# Mutating a nanobody against thioredoxin

The target is thioredoxin from Gammaproteobacteria: MPVLVDFWAPWCGPCVGFAPVYAEVAESAQTQLRFLKLDTQAHPQSGAAFGIRSIPTLILFHQGKEVTRLSGALPKLQFQQWLVEQLQALN

The starting nanobody, numbered sequentially along its chain, is: QLQLVESGGGLVQAGGSMRLSCAASRNVSTFLLGWHRQAPGKQRELVAKIYRTSTDYADSVKGRFTISRDNTKNTVYLQMNSLKVEDTAVYYCAARDLEPLVAYWGQGTQVTVSS

Predicted starting complex, target first:
């Protein structure tokens, strides 16, 4: 099962604004991929290890490998469109 | 399940026009609909997509191609004008459900543009 990780921080306004969008999509798609969040303030070495240069950043993992990443917050429709295209490419 | 059937492909001279149709087996009004194409030896690429009234096009076809839909017929169209030899490809209809995140594809229809 693919894993999506939202790299965020509490001080990041766009991250906080994106959180409800992320949660809504996670609720409807949780049987298709795993949705995780990583607080880069609480885990600064993890953010550095993945080369996070801006937040929010979404990284899609499949079979332990990074498949793609997306920087910045998206409206729900654009986020869903991006996800379905990425999941289809994993076939 | 959702089935998609393309039609309207064939041979056309450069500078000509052609209209592709894609009939869906059920209602797709809430789906992201699109056309992709694959030329010999190339990767499949997005040509056009439509969601509700919002459309988007690949740069190579802007101003020449128009995507549209008829929800009463569960059909999406691609109007192709000012055709070029480089538009030669198999054209695929795609329908993407956003909840759940599922994509469906047609079988493809060949478009050949002769000079």

However plausible they look, the structures and binding effects described here are predictions, not measurements.

## Design 1: R96→Y and L98→Q

In our computational screen, R96→Y with L98→Q is predicted to weaken binding. Both positions lie in the binder's third binding loop, CDR3. Originally, R96 rests against target V84 and E85 and hydrogen-bonds to Q88, while binder L98 lies against target Q80 and Q81. The mutant cannot be placed reliably on the target, and neither mutation can be blamed alone. The starting design stays.

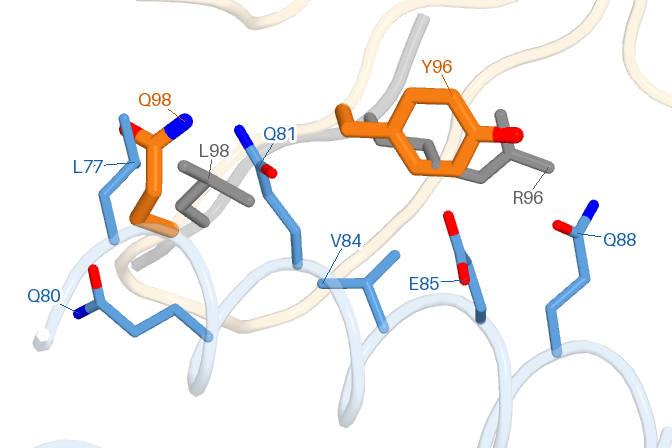
R96→Y and L98→Q are shown with target L77, Q80, Q81, V84, E85 and Q88, with old side chains gray, new ones orange and target residues blue. These views use one predicted model apiece and draw its polar contacts as dashes; a bond that most other predictions lack is treated as absent in the text.

## Design 2: A103→R

Here A103→R, in CDR3, is examined, and predicted binding is greatly diminished. The small alanine sits against target Q88, but the arginine variant yields no trustworthy model of the complex. Extra bulk or positive charge may be hard to accommodate in this version of the loop, which already carries R96. The mutation is dropped.

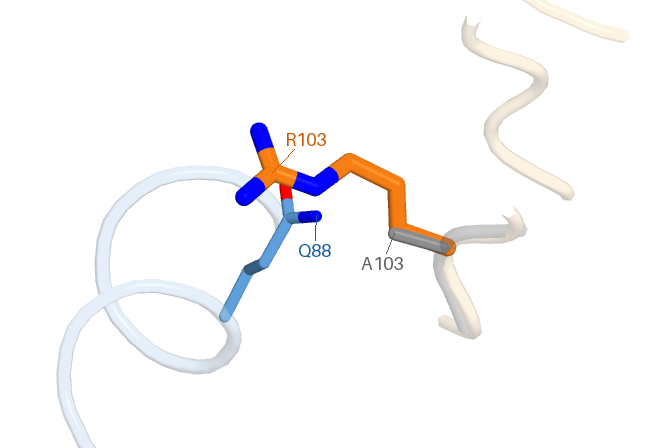
A103→R is overlaid on the earlier design's pose beside target Q88.

## Design 3: L32→P

When L32→P is introduced into CDR1, the complex is predicted to be much weaker. Leucine leans on target Q81, whereas the mutant's placement is uncertain. Proline has less reach and restricts the backbone, so it could both remove that contact and distort the loop. L32 stays.

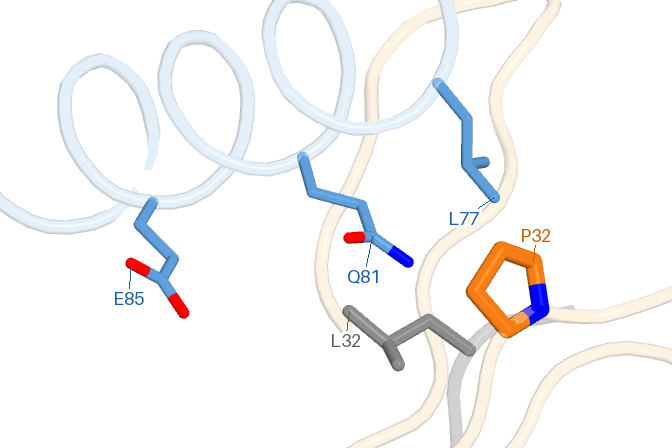
L32→P is shown with target L77, Q81 and E85.

## Design 4: P100→R

P100→R, in CDR3, is likely an improvement. Proline only grazes target Q32, and arginine only grazes S28 and Q32. The clearer changes involve its neighbors: binder E99 trades packing against target S28 for a backbone hydrogen bond, binder V102 settles against target Q32, and binder L101 loses its backbone hydrogen bond to that glutamine. Removing proline may let the loop rearrange. This becomes the best design so far.

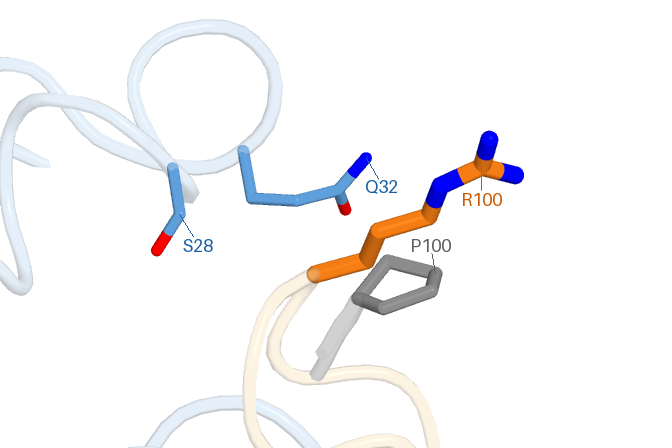
P100→R is shown with target S28 and Q32.

## Design 5: E99→D

The screen predicts that E99→D strengthens binding. This CDR3 residue keeps both its negative charge and its backbone hydrogen bond to target S28. Aspartate is one carbon shorter and less flexible than glutamate, which may suit the loop, though the unchanged contact does not explain the gain. D99 is carried forward with R100.

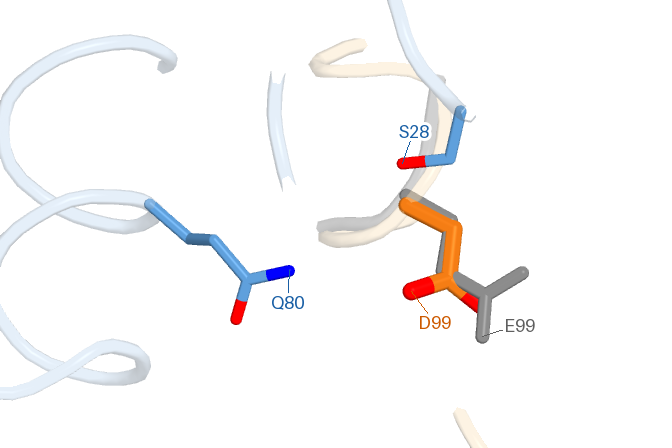
E99→D appears with target S28 and Q80.

## Design 6: L98→H

Here L98→H is examined, and it sharply diminishes predicted binding. In the best design so far, L98 nestles against target Q80 and Q81 and makes a backbone hydrogen bond to Q80. With histidine, no dependable binding arrangement emerges. A polar ring may fit this stretch of target helix less well than leucine's nonpolar branches. L98 is retained.

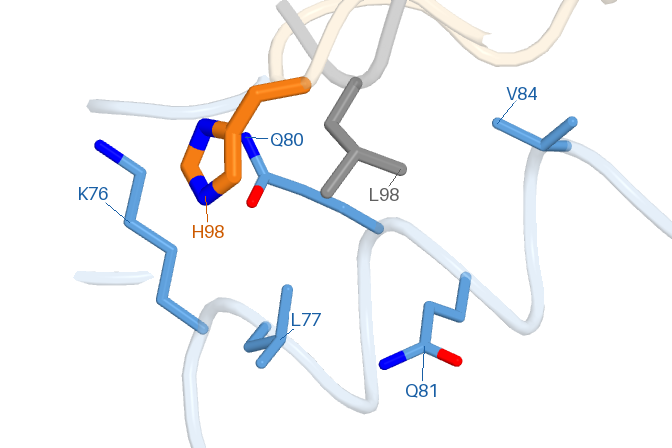
L98→H is overlaid on the earlier design's pose, with target K76, L77, Q80, Q81 and V84.

## Design 7: D99→N

When D99→N is introduced, the modelled complex is weaker. The backbone hydrogen bond to target S28 survives. Asparagine is nearly the same size as aspartate but neutral, which suggests that the negative charge helps, although no salt bridge accounts for it. Charge cannot be everything, since glutamate also trails aspartate. D99 stays.

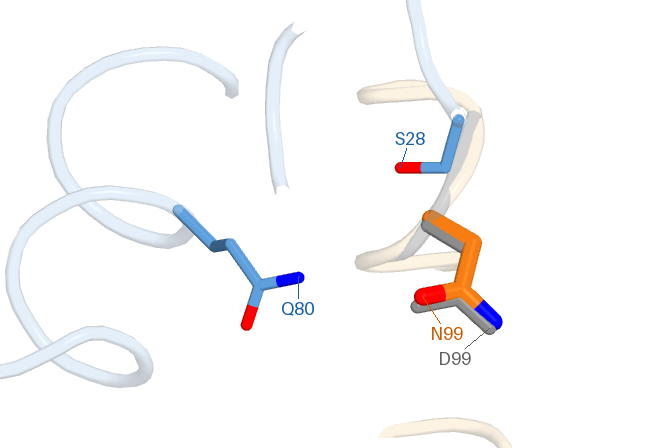
D99→N appears with target S28 and Q80.

## Design 8: V102→I

V102→I, in CDR3, is likely a wash. Both side chains are branched and nonpolar, and both rest against target Q32. The site apparently has room for isoleucine's extra carbon but gains nothing from it. The best design so far keeps V102.

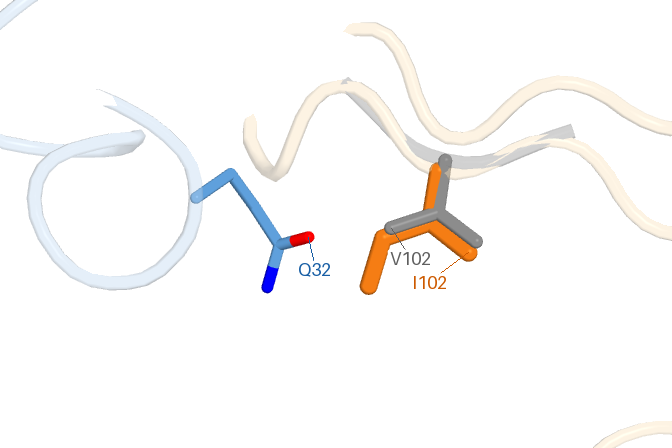
V102→I is shown beside target Q32.

## Design 9: R96→E and A103→R

In our screen, R96→E together with A103→R is predicted to strengthen binding. Position 96 remains against target V84. Where A103 only brushes target V84 and Q88, R103 presses against both, hydrogen-bonds to Q88 and forms a salt bridge with E85. Elsewhere, binder D99 gains packing against target S28, while binder L98 and V102 lose theirs against target Q81 and Q32, respectively.

Recall that A103→R alone fares badly in the starting design. Replacing the positive charge at 96 with a negative one may let R103 settle beside target E85. That is an inference, particularly as positions 99 and 100 have also changed since then. Both mutations are carried forward.

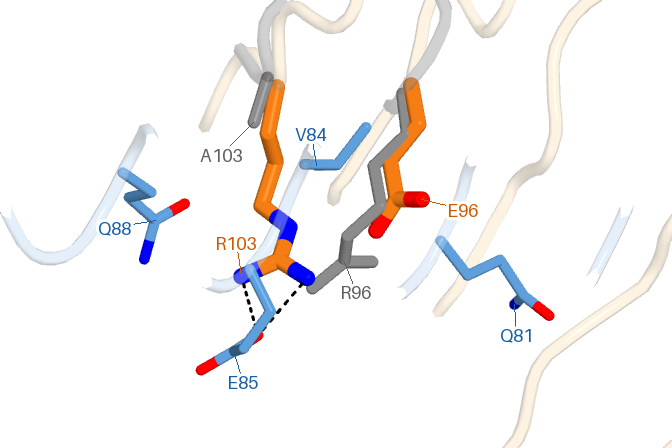
R96→E and A103→R are shown with target Q81, V84, E85 and Q88.

## Design 10: L98→N and R100→S

Here L98→N and R100→S are examined together, and predicted binding falls steeply. N98 preserves leucine's packing and backbone hydrogen bond with target Q80. S100, like arginine, only skims target S28 and Q32, and now A29 too. However, binder D99 loses its packing against target S28, and binder E96 ends up near target E85, where like charges may repel. The result echoes the earlier polar replacement of L98, but either mutation could be responsible. Neither is kept.

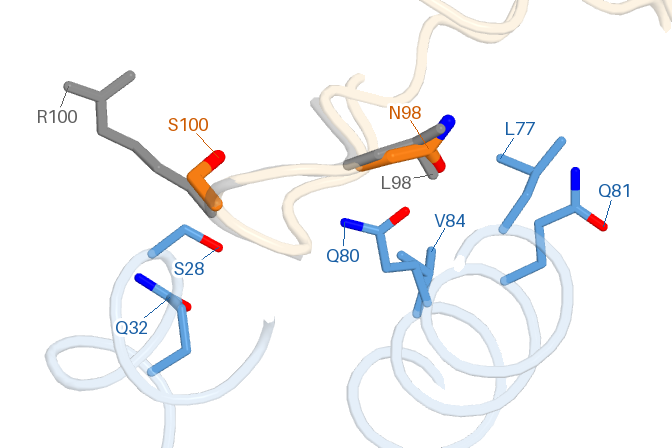
L98→N and R100→S appear with target S28, Q32, L77, Q80, Q81 and V84.

## Design 11: R52→D and E96→R

When R52→D and E96→R are introduced, the complex is expected to be far weaker. Position 52, in CDR2, has no lasting contact with the target in either form. Position 96 gives up target V84 for a glancing touch on Q81, and the binder's framework residue W105 loses a hydrogen bond to target Q88. Arginines at both 96 and 103 again accompany a poor result, although an indirect effect of D52 cannot be excluded. Both mutations are dropped.

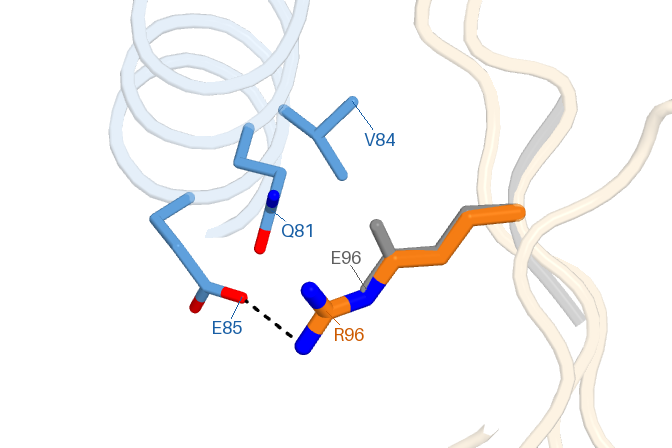
E96→R is shown with target Q81, V84 and E85.

## Design 12: E96→H

E96→H is likely a setback. Histidine lies against target V84 just as glutamate does, but binder R103 loses its salt bridge with target E85 while gaining a backbone hydrogen bond to Q88. This single mutation supports the idea that an acidic residue at 96 helps position R103. E96 remains in the best design so far.

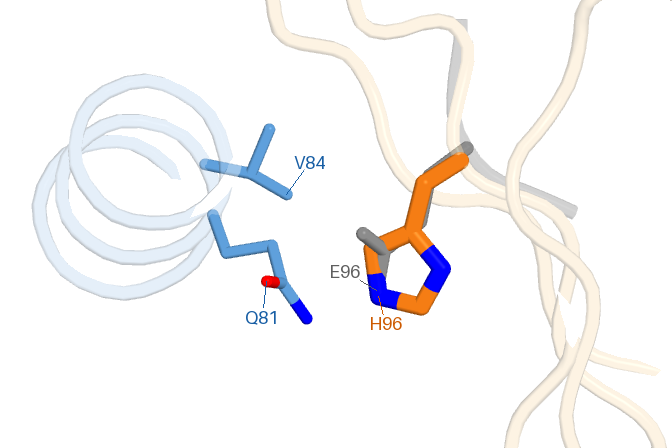
E96→H is shown with target Q81 and V84.

## Design 13: R100→K

The screen predicts that R100→K leaves binding about the same. Lysine keeps the positive charge and the faint contacts with target S28 and Q32, adding an equally faint one with T31. Such a loosely engaged position seems to accept either long, basic side chain. R100 stays.

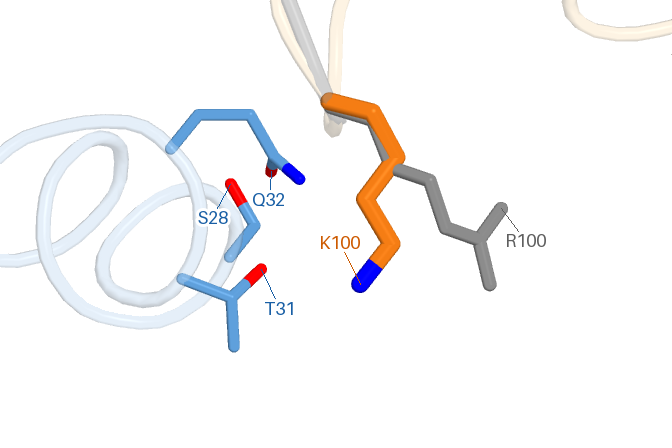
R100→K appears with target S28, T31 and Q32.

## Design 14: E96→D

Here E96→D is examined, and predicted binding is enhanced. The shorter side chain scarcely reaches target V84, against which glutamate rests. Binder V102 regains its contact with target Q32, while binder D99 loses its packing against target S28. Direct packing therefore seems not to be the main job of position 96, and aspartate may simply hold the negative charge in a better place. This becomes the best design so far.

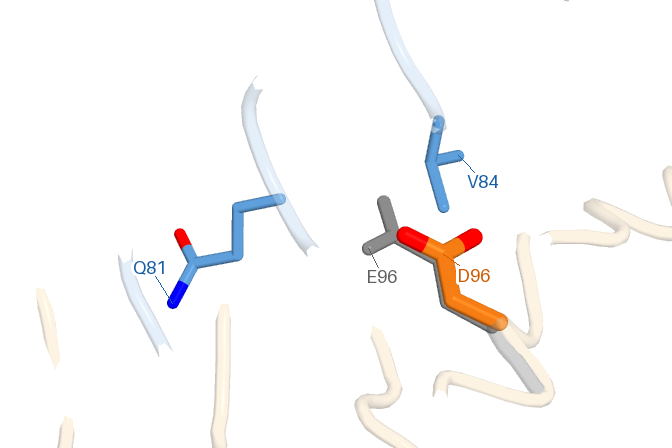
E96→D is shown with target Q81 and V84.

## Design 15: D96→Y

When D96→Y is introduced, the computed complex is much weaker. Tyrosine restores close contact with target V84, but binder R103 loses its own packing there, and binder W105 loses its hydrogen bond to target Q88. The large, neutral ring may crowd R103 as well as removing a helpful charge. A contact gained at the mutated site can cost others nearby. D96 stays.

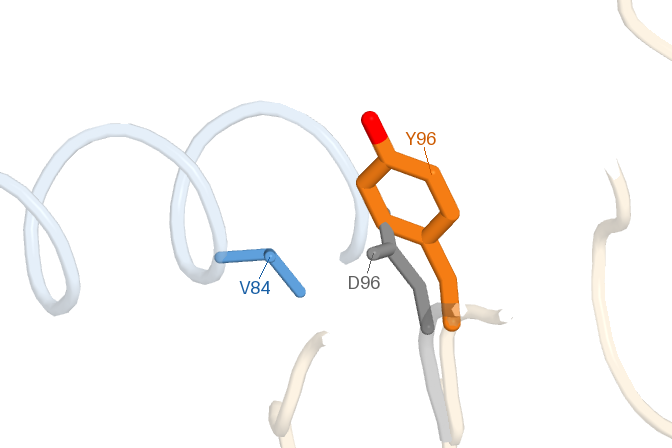
D96→Y is shown beside target V84.

## Design 16: D96→F and R103→A

D96→F with R103→A is likely a major setback. Phenylalanine sits more closely against target V84 than aspartate does, but alanine hardly reaches V84 or Q88 and cannot replace arginine's salt bridge with target E85. Binder W105 gains packing against target Q88, while binder V102 loses target Q32. Losing the acid and losing the salt bridge plausibly both matter, though their shares are unclear. Neither mutation is kept.

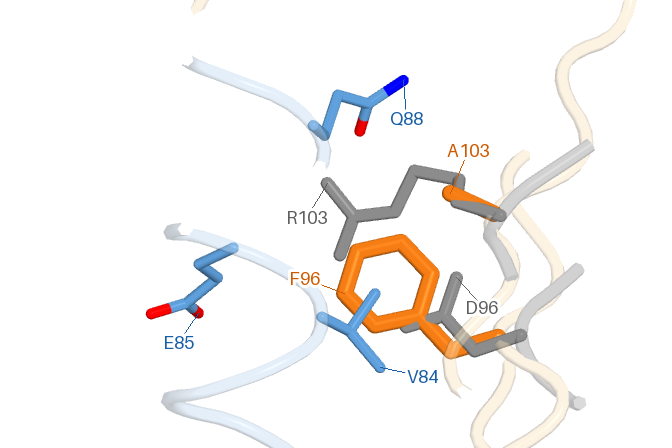
D96→F and R103→A appear with target V84, E85 and Q88.

## The resulting nanobody

Design 14 is the best overall, carrying R96→D, E99→D, P100→R and A103→R, all in CDR3. It is predicted to bind far better than the starting design, and its interface is modelled with confidence.

Its sequence is: QLQLVESGGGLVQAGGSMRLSCAASRNVSTFLLGWHRQAPGKQRELVAKIYRTSTDYADSVKGRFTISRDNTKNTVYLQMNSLKVEDTAVYYCAADDLDRLVRYWGQGTQVTVSS

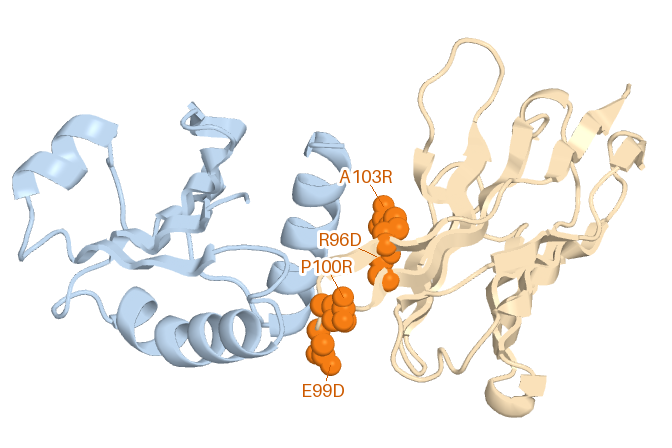
The whole final complex shows the target in pale blue and the binder in pale orange, with side chains that differ from the start as orange spheres.

## What this thioredoxin wants from a binder

The predictions favor a binder that covers the target's helical surface from L77 to Q88 and also reaches S28, A29 and Q32. CDR3 carries most of this interface. Binder L101 supplies a nonpolar anchor against target A29, Q80, L83, V84 and L87, while binder L98 holds target Q80. Outside that loop, binder L32 and K49 meet target Q81, binder Y51 rests on target L77, and binder W105 hydrogen-bonds to target Q88. K49, Y51, L101 and W105 are never mutated, so the case for them rests on modelled contacts alone.

The favored loop pairs arginine at 103, which reaches target E85, with an acid at 96, preferably aspartate. It has leucine at 98, aspartate at 99, arginine or lysine at 100, and valine or isoleucine at 102.

The predictions disfavor proline at 32 or 100, polar replacements for L98, asparagine in place of D99, and aromatic rings at 96, though some of this evidence comes from paired mutations. They also disfavor arginine at both 96 and 103, so these positions are best chosen together.